A proline that follows two glycines is the most distinctive residue of this site on the target, a TetR family transcriptional regulator from Actinomycetes. It sits in a loop, and the surface around it includes a leucine, several arginines on helices and a run of threonines.

Target sequence: MVRASELLTQDEVGLLTRALLEWGGPAHCSDQLAVGMGFGGTQDLLDQGRRLRNALREDAPLNAADWARTLLATEIVFVSDLAGSGVEWSTTTGRDDEATIRMLRVIQRKLARTVSRYYGKRPSE

The binder is a nanobody (VHH) with this starting sequence: QLQLVESGGGLVQAGGSMRLSCAASRNIADSSVGWHRQAPGKQRELVAKIKKDKTYYADSVKGRFTISRDNTKNTVYLQMNSLKVEDTAVYYCAADDPEELEWYWGQGTQVTVSS

In silico complex, binder last:
Amino acid sequence: MVRASELLTQDEVGLLTRALLEWGGPAHCSDQLAVGMGFGGTQDLLDQGRRLRNALREDAPLNAADWARTLLATEIVFVSDLAGSGVEWSTTTGRDDEATIRMLRVIQRKLARTVSRYYGKRPSE
Amino acid sequence: QLQLVESGGGLVQAGGSMRLSCAASRNIADSSVGWHRQAPGKQRELVAKIKKDKTYYADSVKGRFTISRDNTKNTVYLQMNSLKVEDTAVYYCAADDPEELEWYWGQGTQVTVSS
Repeated sequence: MVRASELLTQDEVGLLTRALLEWGGPAHCSDQLAVGMGFGGTQDLLDQGRRLRNALREDAPLNAADWARTLLATEIVFVSDLAGSGVEWSTTTGRDDEATIRMLRVIQRKLARTVSRYYGKRPSE
Repeated sequence: QLQLVESGGGLVQAGGSMRLSCAASRNIADSSVGWHRQAPGKQRELVAKIKKDKTYYADSVKGRFTISRDNTKNTVYLQMNSLKVEDTAVYYCAADDPEELEWYWGQGTQVTVSS
């Protein structure tokens, strides 16, 4: 179990919590996509998304599966015009797209060891 | 807890106009506020959104609908012109609370466009 404060800055935690919030608002998710991200379906994504946002806000420890699905849900909601915010990201969140992708790259590197079993091996790892 | 109350819905002829209002129980100047709609048997879809000086419109309503807000009244409006039968739906107002990290939804107002 790892706390957000062990790995991430407060602003990076803010990005993750905002992204999880987006699924409860404008973003659309099918049951199949929610299962693909590691949830039990659309309702579970919303329920677990709330739990994960609260845990991040309170700096509660999270397991590797929670970190992996938080990261994946963040990636999809930011990038996807089909299921997520896509080009409307800045209108919905107030966050700039270029700043978001730069910070997301940093978050991915910081979480890499924590979530590694849910992703394929990197060539240099 | 932020409360949102929609009003202004009803029956309108195709080609007509209607204005929806979303009254908030407290200040929403820093919130992302949007209008969503859901027709029977369909998934809820975003129609229009406003945050600070940025707006968004779904392609299906661009040029016909206008979102605006009056922060002195904590109210967001949706002006709907050139209404089509396809616009028939329950319209929901939604706003986030960035401090509580929650979305709040109104109970919805029915818009019915008759041909």

Numbering is sequential along each chain and follows no antibody scheme. All structures and outcomes here are computed predictions, and none has been tested by experiment. Each trial makes replacements in the template, meaning the best design so far, and is compared with it. The first template is the starting design, which has no reliable placement on the target.

## Trial 1: Positions 51 and 100

K51->V in CDR2 and E100->D in CDR3 are together expected to hurt. The first trades a long, positive side chain for a short, branched hydrophobic one, and the second shortens an acid by one carbon. Neither the template nor the variant is placed with confidence, so contacts cannot explain the result. The template is unchanged.

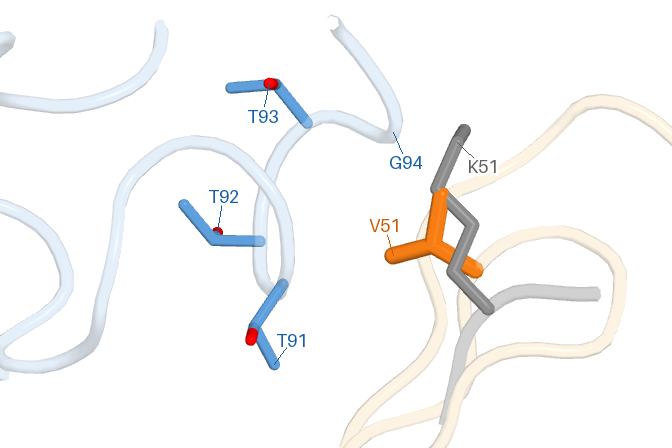
Binder K51->V near target T91, T92, T93 and G94, with the old side chain in gray, the new one in orange and target residues in blue. Dashes in these pictures mark polar contacts in a single prediction; the description keeps to bonds found in a majority of the models.

## Trial 2: Position 102

E102->A in CDR3 is predicted to destabilize the complex. Alanine removes a negative charge and most of the side chain, but the binding geometry is uncertain before and after, so no lost interaction can be identified. The binder keeps E102.

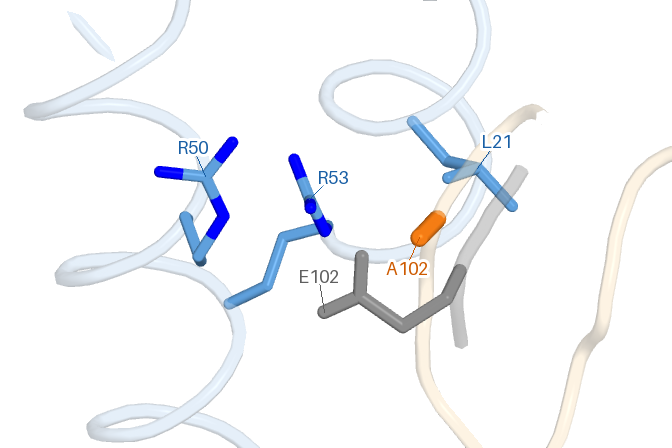
Binder E102->A, shown with target L21, R50 and R53.

## Trial 3: Positions 32 and 96

With S32->I in CDR1 and D96->F in CDR3, the modelled interface deteriorates. Both replacements put a larger hydrophobic group where a small polar one stood. The binder still finds no dependable position, which leaves the cause open, and neither replacement is kept.

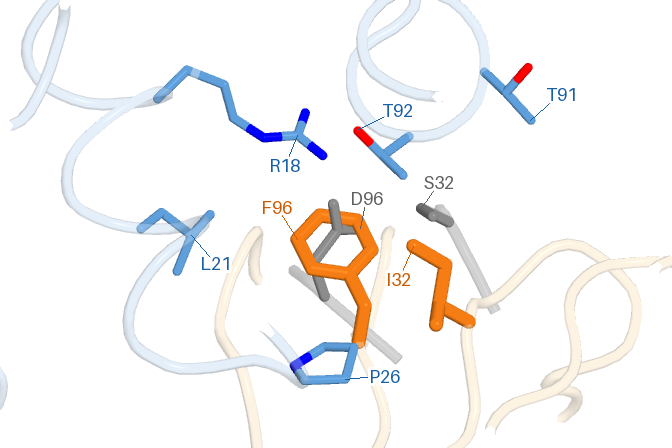
Binder D96->F and S32->I, with target R18, L21, P26, T91 and T92.

## Trial 4: Positions 51 and 101

Pairing K51->T in CDR2 with L101->H in CDR3 is expected to hurt. The binder gives up a positive charge at one position and exchanges an aliphatic side chain for a polar ring at the other. There are no trustworthy contacts to interpret, and the starting design remains the template.

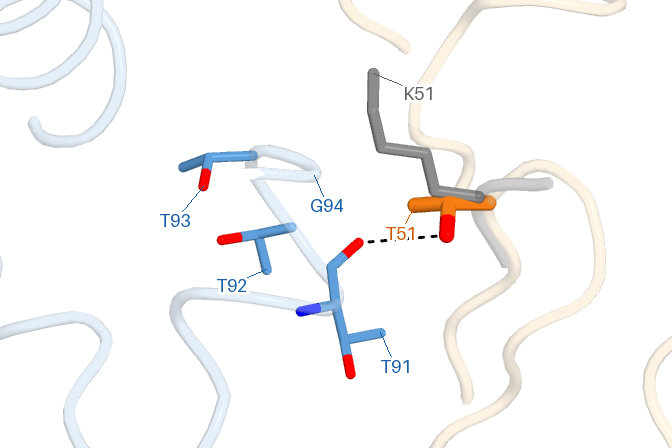
Binder K51->T beside target T91, T92, T93 and G94.

## Trial 5: Positions 54, 56 and 103

K54->H and Y56->N in CDR2, combined with W103->L in CDR3, are predicted to destabilize the complex. Two large aromatic side chains and a lysine go at once. With both designs uncertainly placed, the loss cannot be traced to any one replacement, and all are dropped.

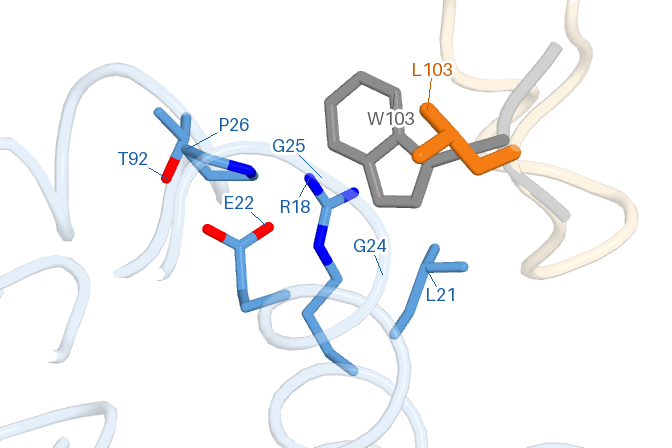
Binder W103->L, with target R18, L21, E22, G24, G25, P26 and T92.

## Trial 6: Position 51

K51->Q in CDR2 is expected to make little difference. This variant does take up a defined position, in which the neutral glutamine just grazes target T91 and G94. Such marginal contact comes with no overall advantage, so the template keeps K51.

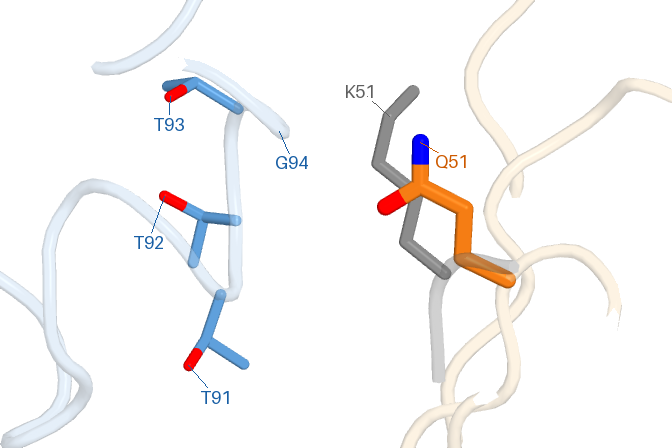
Binder K51->Q next to target T91, T92, T93 and G94.

## Trial 7: Position 56

Y56->G in CDR2 is predicted to stabilize the complex. Unlike the template, the variant has a well-defined placement, although G56 itself only brushes target T91. Since glycine offers so little contact, the benefit probably comes from removing an obstructive ring or from giving the backbone more freedom. This variant becomes the template.

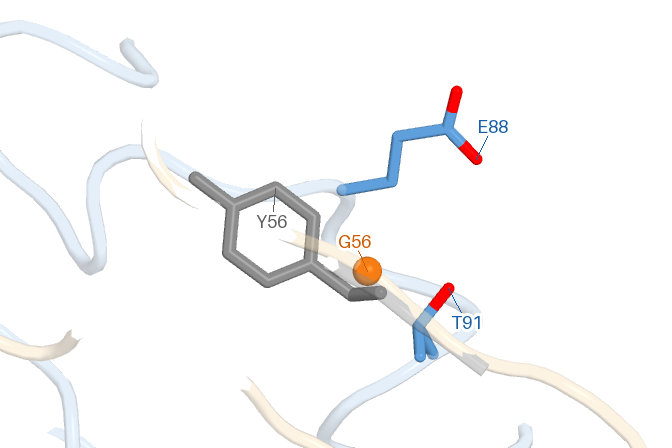
Binder Y56->G, shown with target E88 and T91.

## Trial 8: Positions 99, 102 and 103

The modelled interface deteriorates sharply with E99->D, E102->I and W103->L, all in CDR3. In the template, binder E99 hardly reaches target R57, but E102 forms salt bridges with target R50 and R53. Binder W103 lies against target L21, G24, G25 and P26 and hydrogen-bonds to the L21 backbone.

The variant can no longer be placed reliably and is set aside. Glycines leave the target backbone exposed, which suits a broad indole ring, and leucine has neither that flat face nor the ring's hydrogen-bond donor. This is a plausible cause, though the lost charge at binder position 102 may also matter.

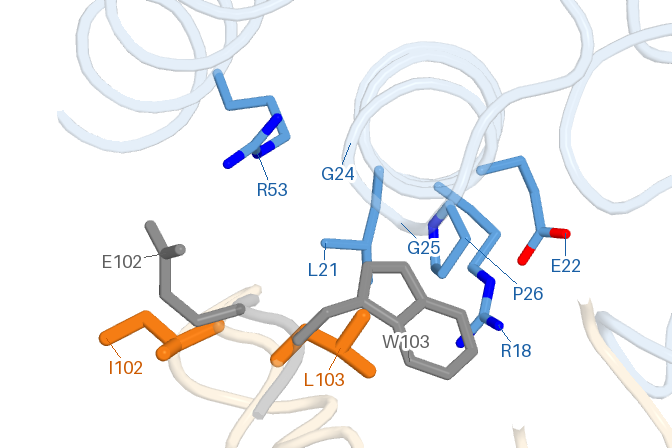
Binder W103->L and E102->I, with target R18, L21, E22, G24, G25, P26 and R53.

## Trial 9: Positions 49 and 98

K49->E in CDR2 and P98->L in CDR3 are together expected to help. Binder K49 rests against target V87, T91 and T92 and hydrogen-bonds to the E88 backbone, whereas E49 keeps only the contact with the threonines. Binder P98 has no consistent partner, while L98 lightly touches target R18 and L21.

Elsewhere, binder E100 loses a backbone hydrogen bond to target R57, and binder K51 comes near the similarly charged target R18. These contacts do not explain the gain, which might instead reflect a change in CDR3 shape without the proline. Both replacements enter the template.

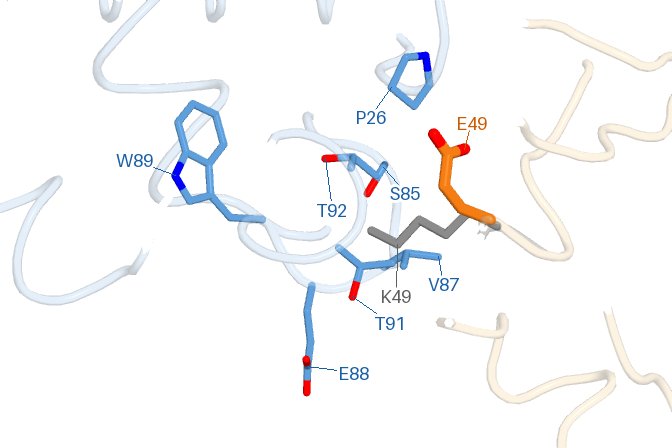
Binder K49->E among target P26, S85, V87, E88, W89, T91 and T92.

## Trial 10: Positions 49, 101 and 102

With E49->N in CDR2 and L101->D and E102->Y in CDR3, the modelled interface improves. Binder N49 stays against target T92 and makes a hydrogen bond to the T91 backbone. Binder D101 gives up the leucine's packing against target T17, R53 and R57, but keeps the backbone hydrogen bond to R53 and adds a salt bridge with it. Binder Y102 still lies against target R50, without the glutamate's salt bridges to R50 and R53.

In effect, the acid that pairs with target R53 moves along the loop by one residue. The close approach of binder K51 to target R18 also disappears, as does a backbone hydrogen bond from binder E99 to target R57. No single replacement can take the credit, and all three are carried forward.

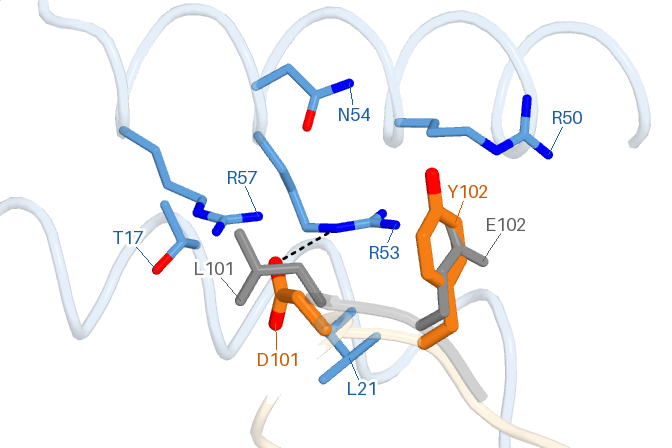
Binder L101->D and E102->Y, with target T17, L21, R50, R53, N54 and R57.

## Trial 11: Positions 49 and 102

N49->K and Y102->E are predicted to destabilize the complex severely. Binder K49 loses the hydrogen bond to the target T91 backbone, lying instead along E88, T91 and T92 and forming a salt bridge with E88. Binder E102 regains its salt bridges with target R50 and R53.

The framework contacts shift too: binder H36 leaves target P26, and binder R44 loses its backbone hydrogen bond to target H28. Binder S32 gains packing against target T92, and binder W105 a hydrogen bond to the target G24 backbone. Exposed salt bridges often yield little because water competes for the charges, and here they may not repay the lost contacts. The template keeps N49 and Y102.

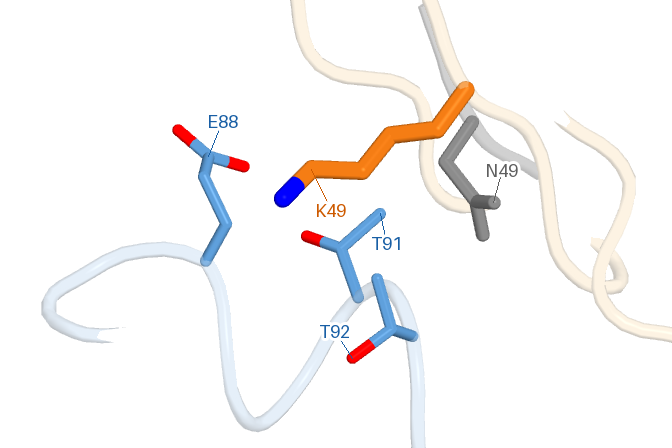
Binder N49->K beside target E88, T91 and T92.

## Trial 12: Positions 32, 49 and 101

S32->H, N49->K and D101->Q, one in each CDR, are expected to hurt badly. In the template, binder S32 and N49 hydrogen-bond to the backbone of target T92 and T91 respectively, and binder D101 pairs with target R53. The variant has no credible docking position and is not kept. Longer side chains may fit poorly against that backbone, and glutamine cannot form a salt bridge.

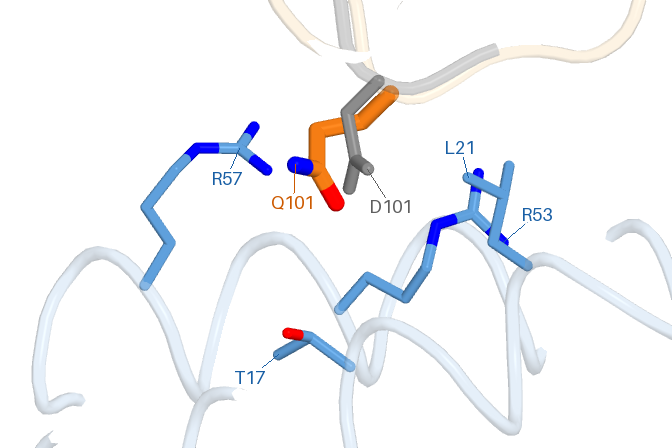
Binder D101->Q, shown with target T17, L21, R53 and R57.

## Trial 13: Position 99

E99->Q in CDR3 leaves the modelled interface about as good as before. Neither the acid nor the amide has a lasting contact with the target, which suggests that this charge matters little. Binder K51 again approaches the positive target R18, at no evident net cost. The template retains E99.

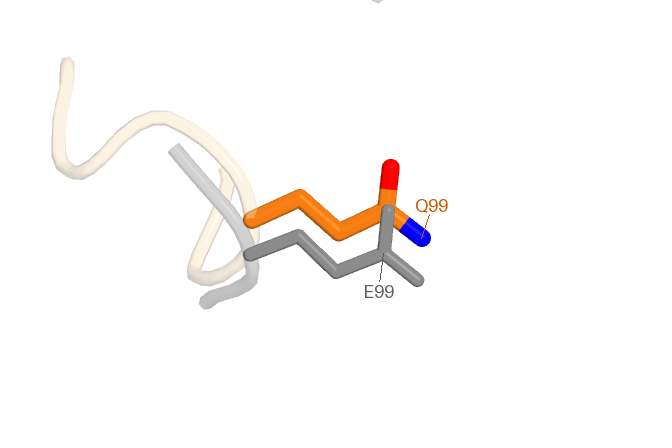
Binder E99->Q, with no target residue close enough to be drawn.

## Trial 14: Positions 49 and 101

Together, N49->K and D101->Q are predicted to destabilize the complex greatly. They replace the residues that bond to the target T91 backbone and pair with target R53, and the binder's placement becomes uncertain. The histidine of trial 12 is therefore not needed for a large loss, although the shares of these two replacements remain unresolved. The template stands.

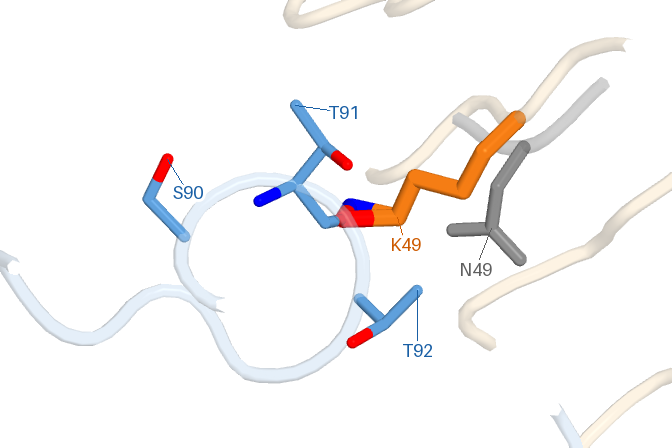
Binder N49->K near target S90, T91 and T92.

## Trial 15: Positions 32 and 101

The modelled interface deteriorates steeply under S32->R and D101->R. Binder S32's hydrogen bond to the target T92 backbone and D101's bonds to target R53 give way to an unresolved arrangement. Arginine at 101 would plausibly repel R53, and arginine at 32 may be too long for the serine's place. Neither is adopted.

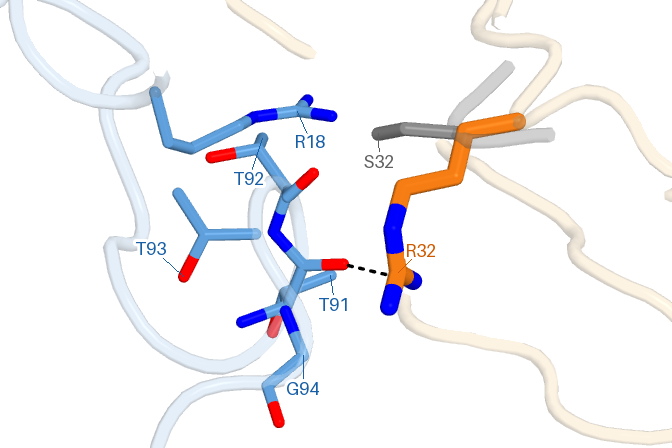
Binder S32->R, with target R18, T91, T92, T93 and G94.

## Trial 16: Position 52

K52->L in CDR2 is expected to be roughly neutral. Neither lysine nor leucine engages the target consistently, which probably explains why so different a side chain is tolerated. K52 stays in the template.

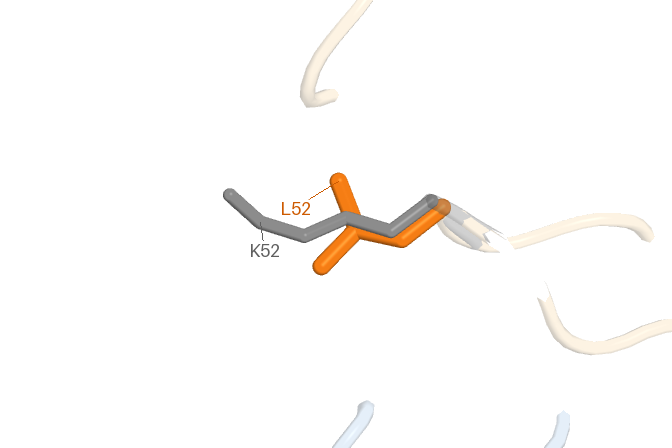
Binder K52->L, with no target residue near enough to show.

## Trial 17: Positions 50, 56 and 103

I50->Y and G56->T in CDR2, along with W103->H in CDR3, are expected to hurt a great deal. In the template, binder I50 has no regular target partner, G56 skims target V87 and T91, and W103 covers target L21 and the stretch from G24 to P26. The variant loses its defined placement and is discarded.

Histidine would cover less of that surface and may not reach the L21 backbone as tryptophan does. Added bulk at binder positions 50 or 56 could contribute as well.

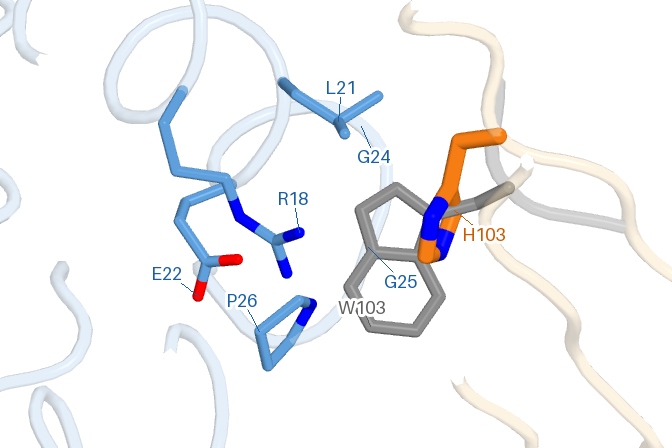
Binder W103->H among target R18, L21, E22, G24, G25 and P26.

## Trial 18: Positions 32 and 101

S32->Y and D101->F are predicted to destabilize the complex strongly. Binder Y32 leans on target T92 but lacks the serine's hydrogen bond. Binder F101 packs against target T17, R53 and R57 and keeps the backbone hydrogen bond to R53, but the salt bridge is gone.

Binder L46, N49 and K51 also lose their packing against target V87, T92 and T93 respectively, while binder W105 gains a hydrogen bond to the target G24 backbone. The aromatic rings seem to substitute poorly for the polar interactions and may disturb the neighbouring fit. Both replacements are rejected.

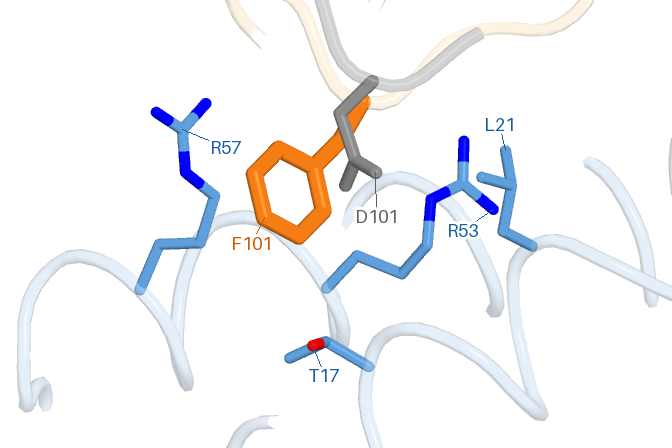
Binder D101->F, shown with target T17, L21, R53 and R57.

## The best design and what the target wants

The best design is the variant from trial 10. It differs from the start by K49->N, Y56->G, P98->L, L101->D and E102->Y and is predicted to form a far better complex, with moderate confidence in the modelled interface.

Final sequence: QLQLVESGGGLVQAGGSMRLSCAASRNIADSSVGWHRQAPGKQRELVANIKKDKTGYADSVKGRFTISRDNTKNTVYLQMNSLKVEDTAVYYCAADDLEEDYWYWGQGTQVTVSS

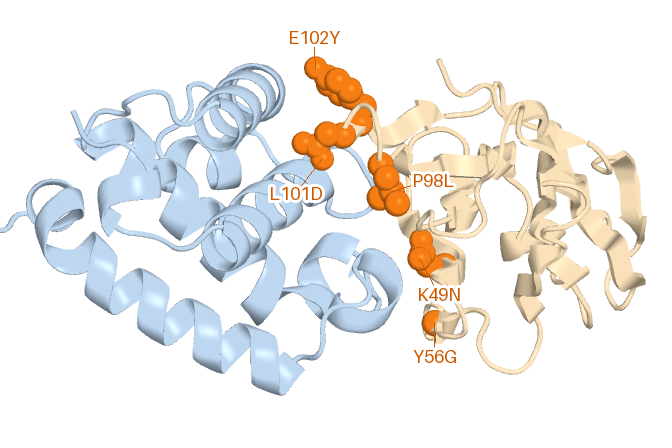
The whole final complex, with the target in pale blue, the binder in pale orange and side chains that differ from the start as orange spheres.

The predictions favor broad, flat side chains over the target's glycine and proline stretch. Binder W103 covers it and bonds to the target L21 backbone, supported by framework W105 on target G25 and H36 on target P26. Every variant lacking W103 fares worse, though each also carries other replacements. Binder R44 and L46, both untested, extend the framework contact to target H28 and V87.

Along the target's threonines, the predictions favor small polar residues that bond to backbone, as binder S32 and N49 do, and glycine at 56, the only replacement that helps when made alone. Binder K51 rests on target T93 and G94, and binder K54 on target S90. At the target's arginines, the preferred arrangement has binder D96 paired with R18, D101 paired with R53 and Y102 lying against R50. Binder positions 52 and 99 tolerate the single replacements tried.

On the evidence of combined replacements, the things to avoid are bulk at 32 or 56, a smaller side chain at 103, loss of the aspartate at 96 or 101, and a return to lysine at 49. Extra salt bridges do not by themselves make a better predicted complex.